The target was a kinesin light chain from Rotaria, possibly a single domain of the protein. Its site was a mostly helical surface that mixed aromatic, aliphatic, polar and charged side chains.

Target sequence: MGEYSKALEYYEKDLDIMKKALPSTHPHLAMSYNNIGAVYNDMGEYSKALEYYEKDLDIMKEALPPAHPDLASSYSCIGKVHKNMGEYSKALPLLEKALSIRLKSLPSTHPHIKSVLNAIARVKEKF

Starting minibinder, 88 residues: MSAMYKKAIEFIEEMLEEFENENPSYAKKLKALLKIIKKLPDLSPEELHTGINLAKELFDEAGKFNSREYKEYLSRIKVFLIIRLDNQ

Binder helix 4 made most of the starting interface, running from target D56, D70 and R102, past M31 and N35, to A7, Y10 and Y11. Binder helix 1 reached target Y4, D42 and P111. All structures and binding effects described here were inferred by computation, and none was measured. Each mutant was compared with the parent, the best design at that point.

## Mutant 1: F80D

Predicted affinity for the F80D mutant went down. Binder F80, on helix 4, had rested against target E3, and with aspartate there the complex could not be modeled reliably. A carboxylate beside that glutamate may have been repelled, or the ring itself may have been missed. The swap was dropped.

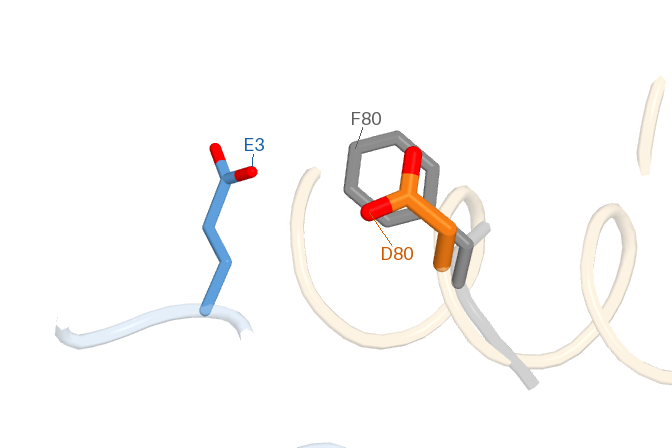
Binder F80D near target E3, with the old side chain in gray, the new one in orange and the target in blue. Each close-up shows one of several predicted models, with close polar atoms joined by dashes; only those that persist from model to model count as bonds in the text.

## Mutant 2: I82M

When I82M was modeled, the complex was essentially unaffected. Binder I82, on helix 4, had only grazed target Y10, whereas the longer methionine lay against the ring. Binder M1 also met target E3. The added contact brought no clear benefit, so the parent stayed.

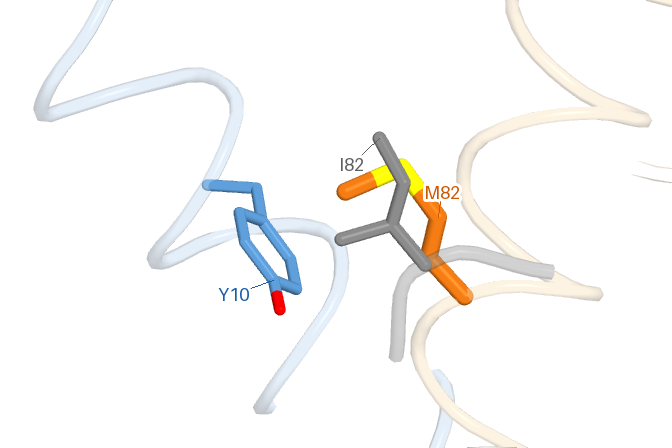
Binder I82M with target Y10.

## Mutant 3: E69Q

The E69Q form of the binder was predicted to grip the target more tightly. On helix 4, binder E69 had formed a salt bridge with target R102. Glutamine instead hydrogen-bonded to target S73 and R102 while staying against H112. An amide can both donate and accept hydrogen bonds, which may have suited this polar patch.

Elsewhere, binder S2 and M4 gained contacts with target E3, and binder E14 bonded to target H112. Binder K7 lost its salt bridge to target D42, and binder R68 and R76 lost hydrogen bonds to the target's D70 backbone and N34, respectively. This mutant became the parent.

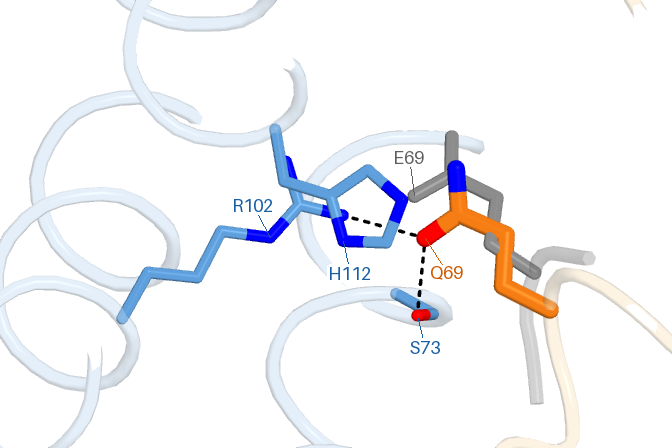
Binder E69Q with target S73, R102 and H112.

## Mutant 4: M4L+D86Q

Mutant M4L+D86Q was annotated as affinity-lowering in the prediction. On binder helix 1, leucine touched target E3 and Y4 as methionine had, while position 86 on helix 4 made no lasting contact in either form. Binder R76 traded its salt bridge with target D42 for hydrogen bonds to N34 and N35, and binder R68 left target M31. Neither swap could be blamed alone, and both were dropped.

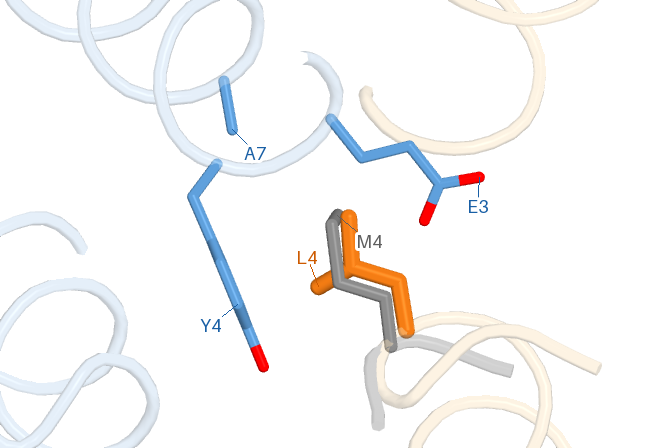
Binder M4L with target E3, Y4 and A7.

## Mutant 5: V79K

With V79K, computed binding went down sharply. Binder V79, on helix 4, had nestled among target A7, Y10 and Y11, but lysine kept only Y11. A long, charged side chain probably fitted this largely nonpolar patch poorly. The return of the salt bridge from binder K7 to target D42 did not compensate, and valine stayed.

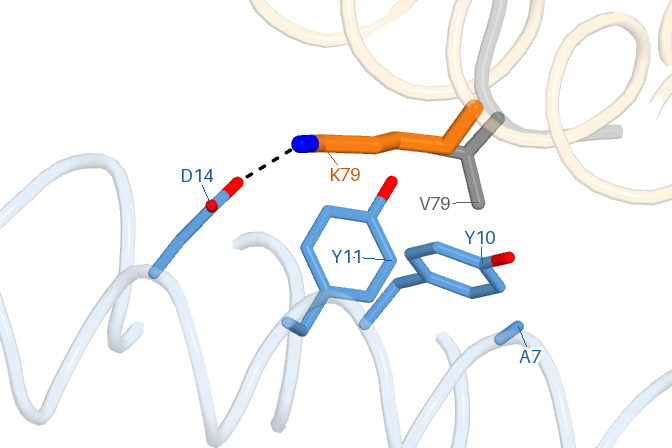
Binder V79K with target A7, Y10, Y11 and D14.

## Mutant 6: I83E+D86V

Predicted affinity for the I83E+D86V mutant fell steeply, and no dependable bound arrangement emerged. Of these helix 4 residues, binder I83 had leaned on target K6 and A7, while binder D86 had no stable partner. Putting a charge into a nonpolar contact at 83 seemed the likelier cause, though the swaps were not separated. Both were discarded.

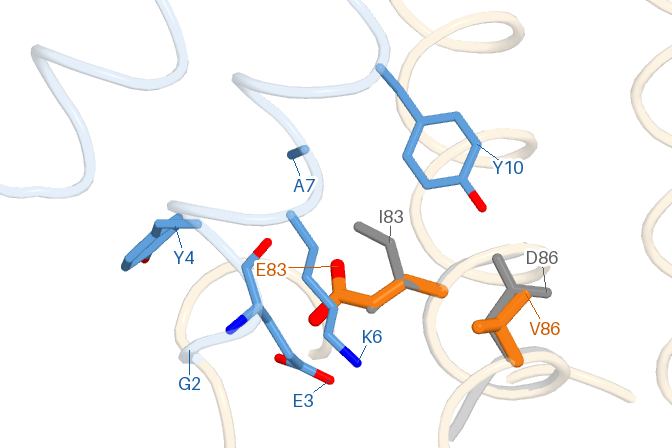
Binder I83E+D86V laid onto the parent's pose, with target G2, E3, Y4, K6, A7 and Y10.

## Mutant 7: E72S

When E72S was modeled, the complex was about as stable as before. Binder E72, on helix 4, had skimmed target M31, N34, N35 and A38, and serine made a hydrogen bond to target N35. The glutamate appeared dispensable, but the new bond gave no clear advantage. The parent was retained.

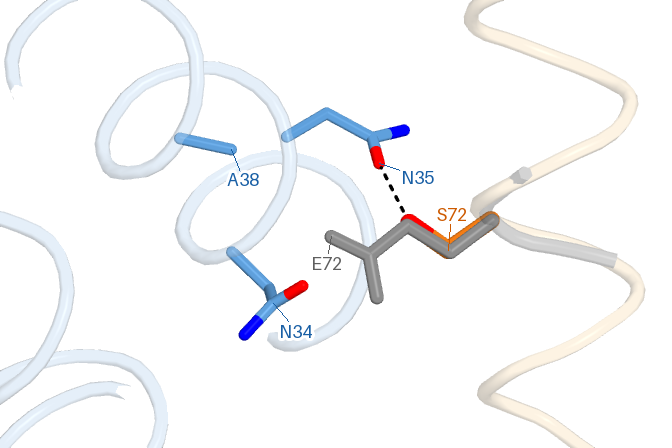
Binder E72S with target N34, N35 and A38.

## Mutant 8: E72Y

The E72Y form was expected to hold the target less tightly. Tyrosine pressed against target M31 and N34, which glutamate had only brushed, but binder R68 lost its hydrogen bond to target S74. The bulky ring may have disturbed that arginine, one helical turn away. The swap was not kept.

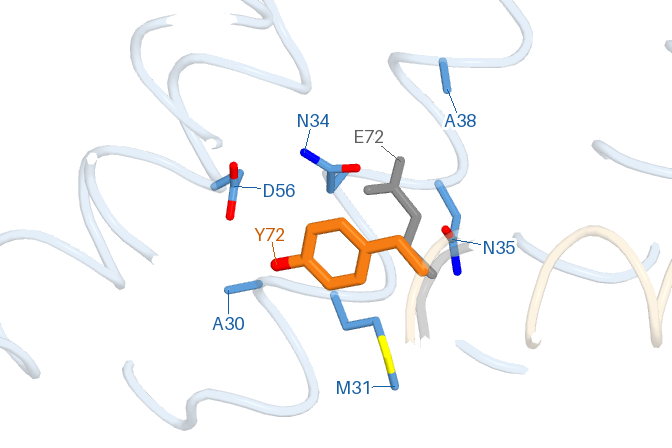
Binder E72Y with target A30, M31, N34, N35, A38 and D56.

## Mutant 9: F80Y

Mutant F80Y was computed to be affinity-lowering. Binder F80 lightly touched target E3 in this parent, whereas tyrosine made glancing contact with target A7, V39 and D42. Binder R76 also settled against target N35. These contacts did not explain the loss, and phenylalanine stayed.

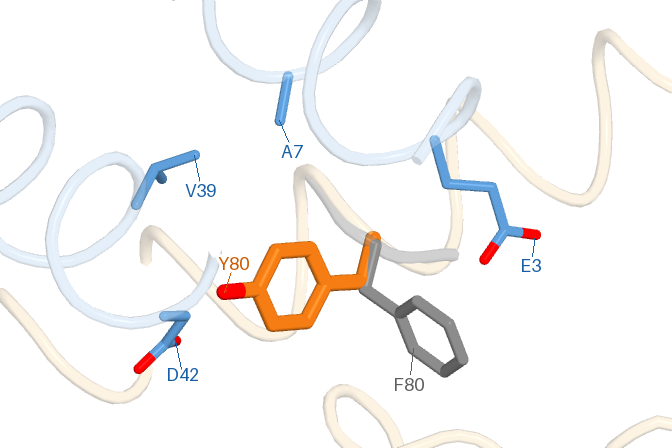
Binder F80Y with target E3, A7, V39 and D42.

## Mutant 10: K7E

With K7E, predicted binding dropped by a large margin. Binder K7, on helix 1, had been just within reach of target D42, and glutamate put a negative charge close to that aspartate. Binder S2 and M4 lost their contacts with target E3, and binder E14 lost its bond to target H112. Repulsion plausibly loosened this side of the interface, and the swap was dropped.

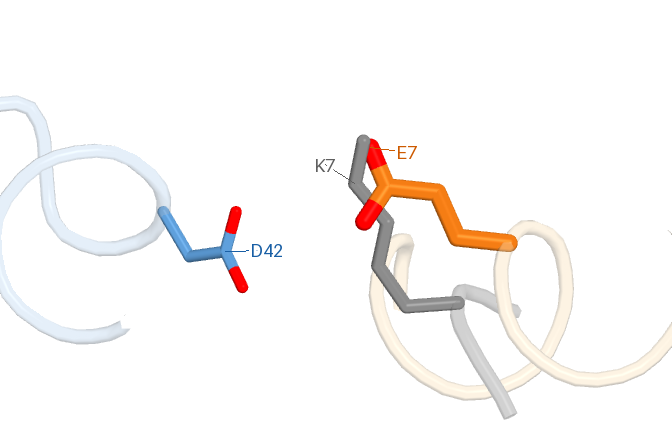
Binder K7E with target D42.

## Mutant 11: R68F+R76P

Predicted affinity for the R68F+R76P mutant went far down, and the binder could not be placed with confidence. Binder R68 had paired with target D56, hydrogen-bonded to S74 and lain along M31, M60 and D70. Binder R76 had paired with target D42, touched A38 and made a backbone hydrogen bond with Y11. The swaps removed both charges, and proline may also have distorted helix 4. Their separate effects were unknown, and neither was kept.

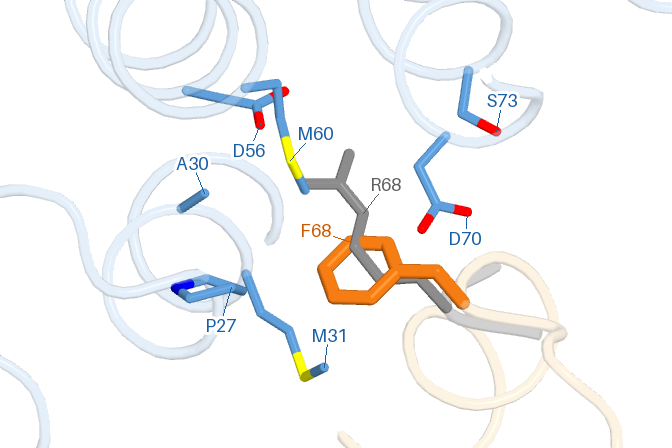
Binder R68F with target residues including M31, D56, M60, D70 and S73.

## Mutant 12: A3E

Modeling A3E left the stability of the complex about the same. Binder A3, on helix 1, had scarcely reached target Y4, and glutamate extended onto the ring. This contact was perhaps too peripheral to matter. The parent was unchanged.

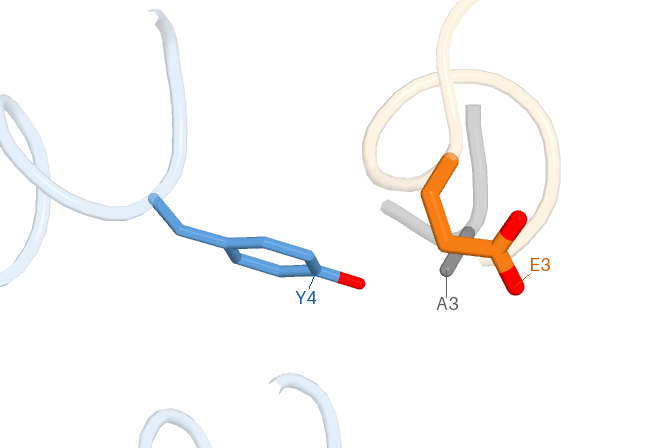
Binder A3E with target Y4.

## Mutant 13: E72D+R84L

The E72D+R84L form gripped the target less tightly in the model. Both helix 4 positions made only faint contact before and after, binder 72 near target M31, N34 and N35, and binder 84 near target E3. Binder R68 lost its hydrogen bond to target S74. That loss, or the removal of a positive charge near target E3, could have contributed. The pair was discarded.

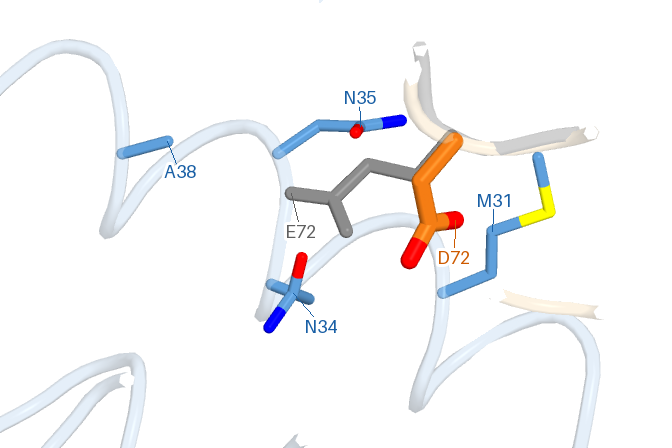
Binder E72D with target M31, N34, N35 and A38.

## Mutant 14: F59Y

Mutant F59Y was annotated as affinity-enhancing in the prediction. Binder F59, on helix 3, had sat against target M31, and tyrosine touched it more lightly. Binder K7 regained its salt bridge with target D42 and binder S75 bonded to target Y11, while binder E14 lost its bond to target H112. The benefit may therefore have come indirectly, from a small shift in how the binder sat. This mutant became the parent.

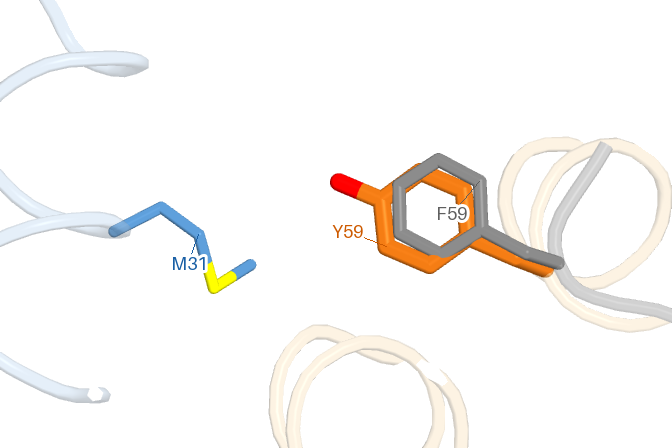
Binder F59Y with target M31.

## Mutant 15: Y70N+E72L

With Y70N+E72L, computed binding went up. On helix 4, binder N70 kept a hydrogen bond to target H112 but gave up the tyrosine's ring contact. Binder L72 fitted against target M31 and N34, where glutamate had made little contact. Leucine may have supplied nonpolar surface without the bulk of the tyrosine tried earlier, although neither swap was tested alone.

Binder E14 and R68 gained hydrogen bonds to target H112 and S73, respectively. Binder S75 switched from target Y11 to N35, and binder Q69 lost its bond to target R102. Both swaps were carried into the new parent.

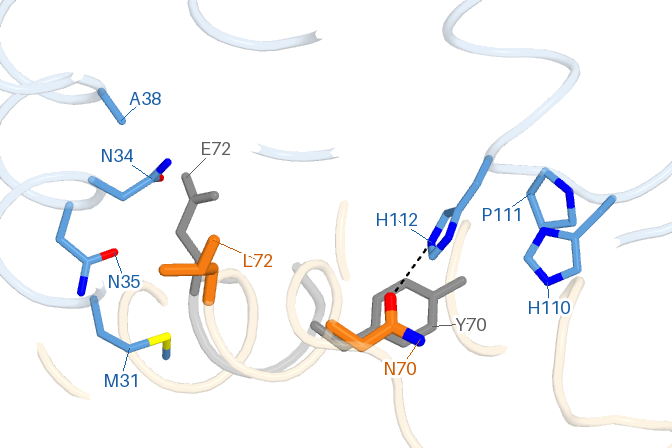
Binder Y70N+E72L with target M31, N34, N35, A38, H110, P111 and H112.

## Mutant 16: K7R

Predicted affinity for the K7R mutant stayed about the same. Arginine preserved the salt bridge to target D42 and also lay against it, while binder Q69 replaced binder R68 in bonding to target S73. Either positive side chain seemed adequate, and the parent kept lysine.

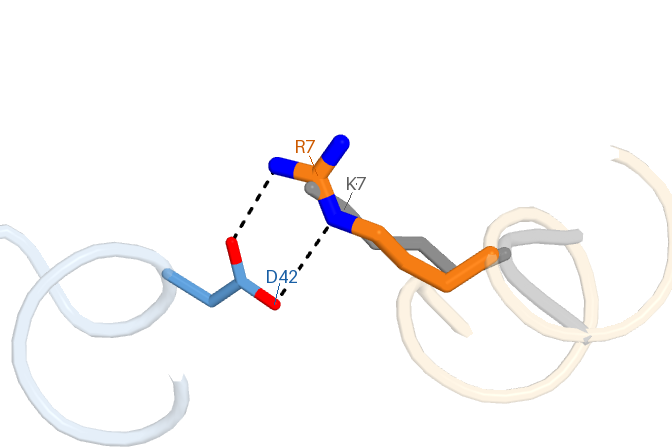
Binder K7R with target D42.

## Mutant 17: E18D+S67D

When E18D+S67D was modeled, the complex was destabilized. On helix 1, the shorter binder D18 still hydrogen-bonded to target H110 but no longer rested on it. Binder loop position 67 lost its faint contact with target H112.

Binder R68 lost its bonds to target S73 and S74, as did binder N70 to target H112. New contacts from binder Q69 to target S73 and binder K71 to target M31 did not compensate. An acid beside binder R68 may have diverted it, but either swap could have been responsible. Neither was kept.

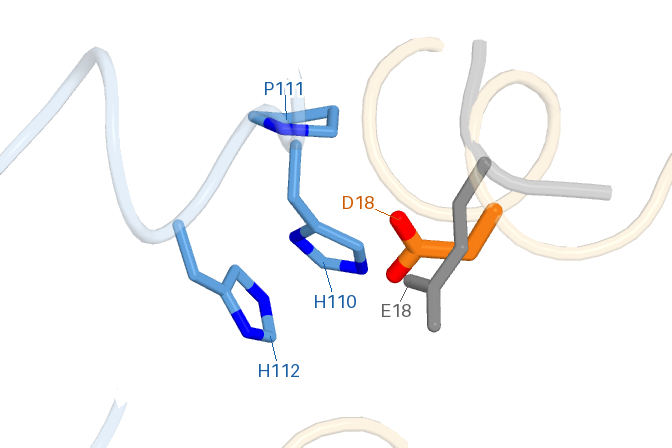
Binder E18D with target H110, P111 and H112.

## Mutant 18: A3L

The A3L form was predicted to grip the target about as tightly as the parent. Where alanine had grazed target Y4, leucine reached target D42. As with glutamate at this position, a larger side chain added contact without clear benefit, and the parent stood.

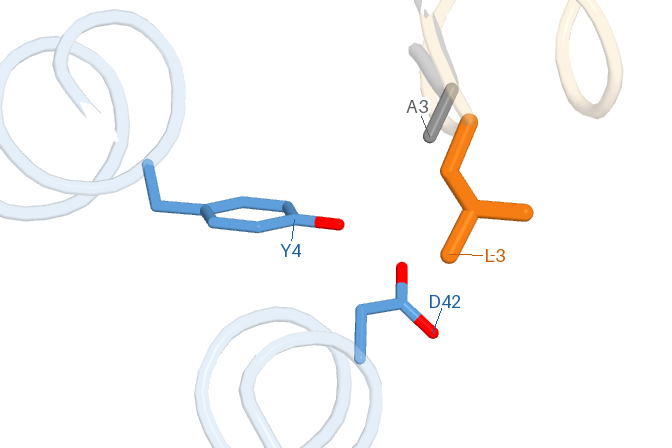
Binder A3L with target Y4 and D42.

## Final design

The best design was F59Y+E69Q+Y70N+E72L, from mutant 15. It was predicted to bind far better than the starting design, and its interface was modeled with confidence.

Final sequence: MSAMYKKAIEFIEEMLEEFENENPSYAKKLKALLKIIKKLPDLSPEELHTGINLAKELYDEAGKFNSRQNKLYLSRIKVFLIIRLDNQ

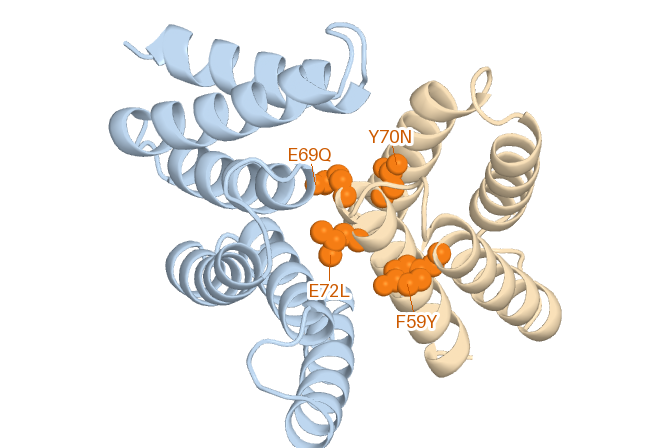
The whole final complex, with the target in pale blue, the binder in pale orange and the side chains that differ from the start as orange spheres.

## What the target wanted

The predictions favored an interface carried by binder helix 4. Toward one end, they favored nonpolar side chains: binder V79 on target A7, Y10 and Y11, binder I83 on target K6 and A7, and phenylalanine over aspartate or tyrosine at 80. At the other end, they favored binder R68 against target D56, S73 and S74, with neutral amides at binder 69 and 70 near target H112. In between, binder L72 covered target M31, and binder R76 bonded to target N34 and N35. The evidence for binder R68, N70, L72, R76 and I83 came from paired swaps, so their individual roles remained inferred.

Outside helix 4, the predictions favored tyrosine at binder 59 and lysine or arginine at binder 7, facing target D42. Extra contact at binder 3 or 82 made little difference. The clearest things to avoid were lysine at binder 79 and an acid at 7, along with the pairs I83E+D86V and R68F+R76P. Several disfavored mutants also lost the bond from binder R68 to target S74, which suggested choosing neighbors that leave this arginine undisturbed.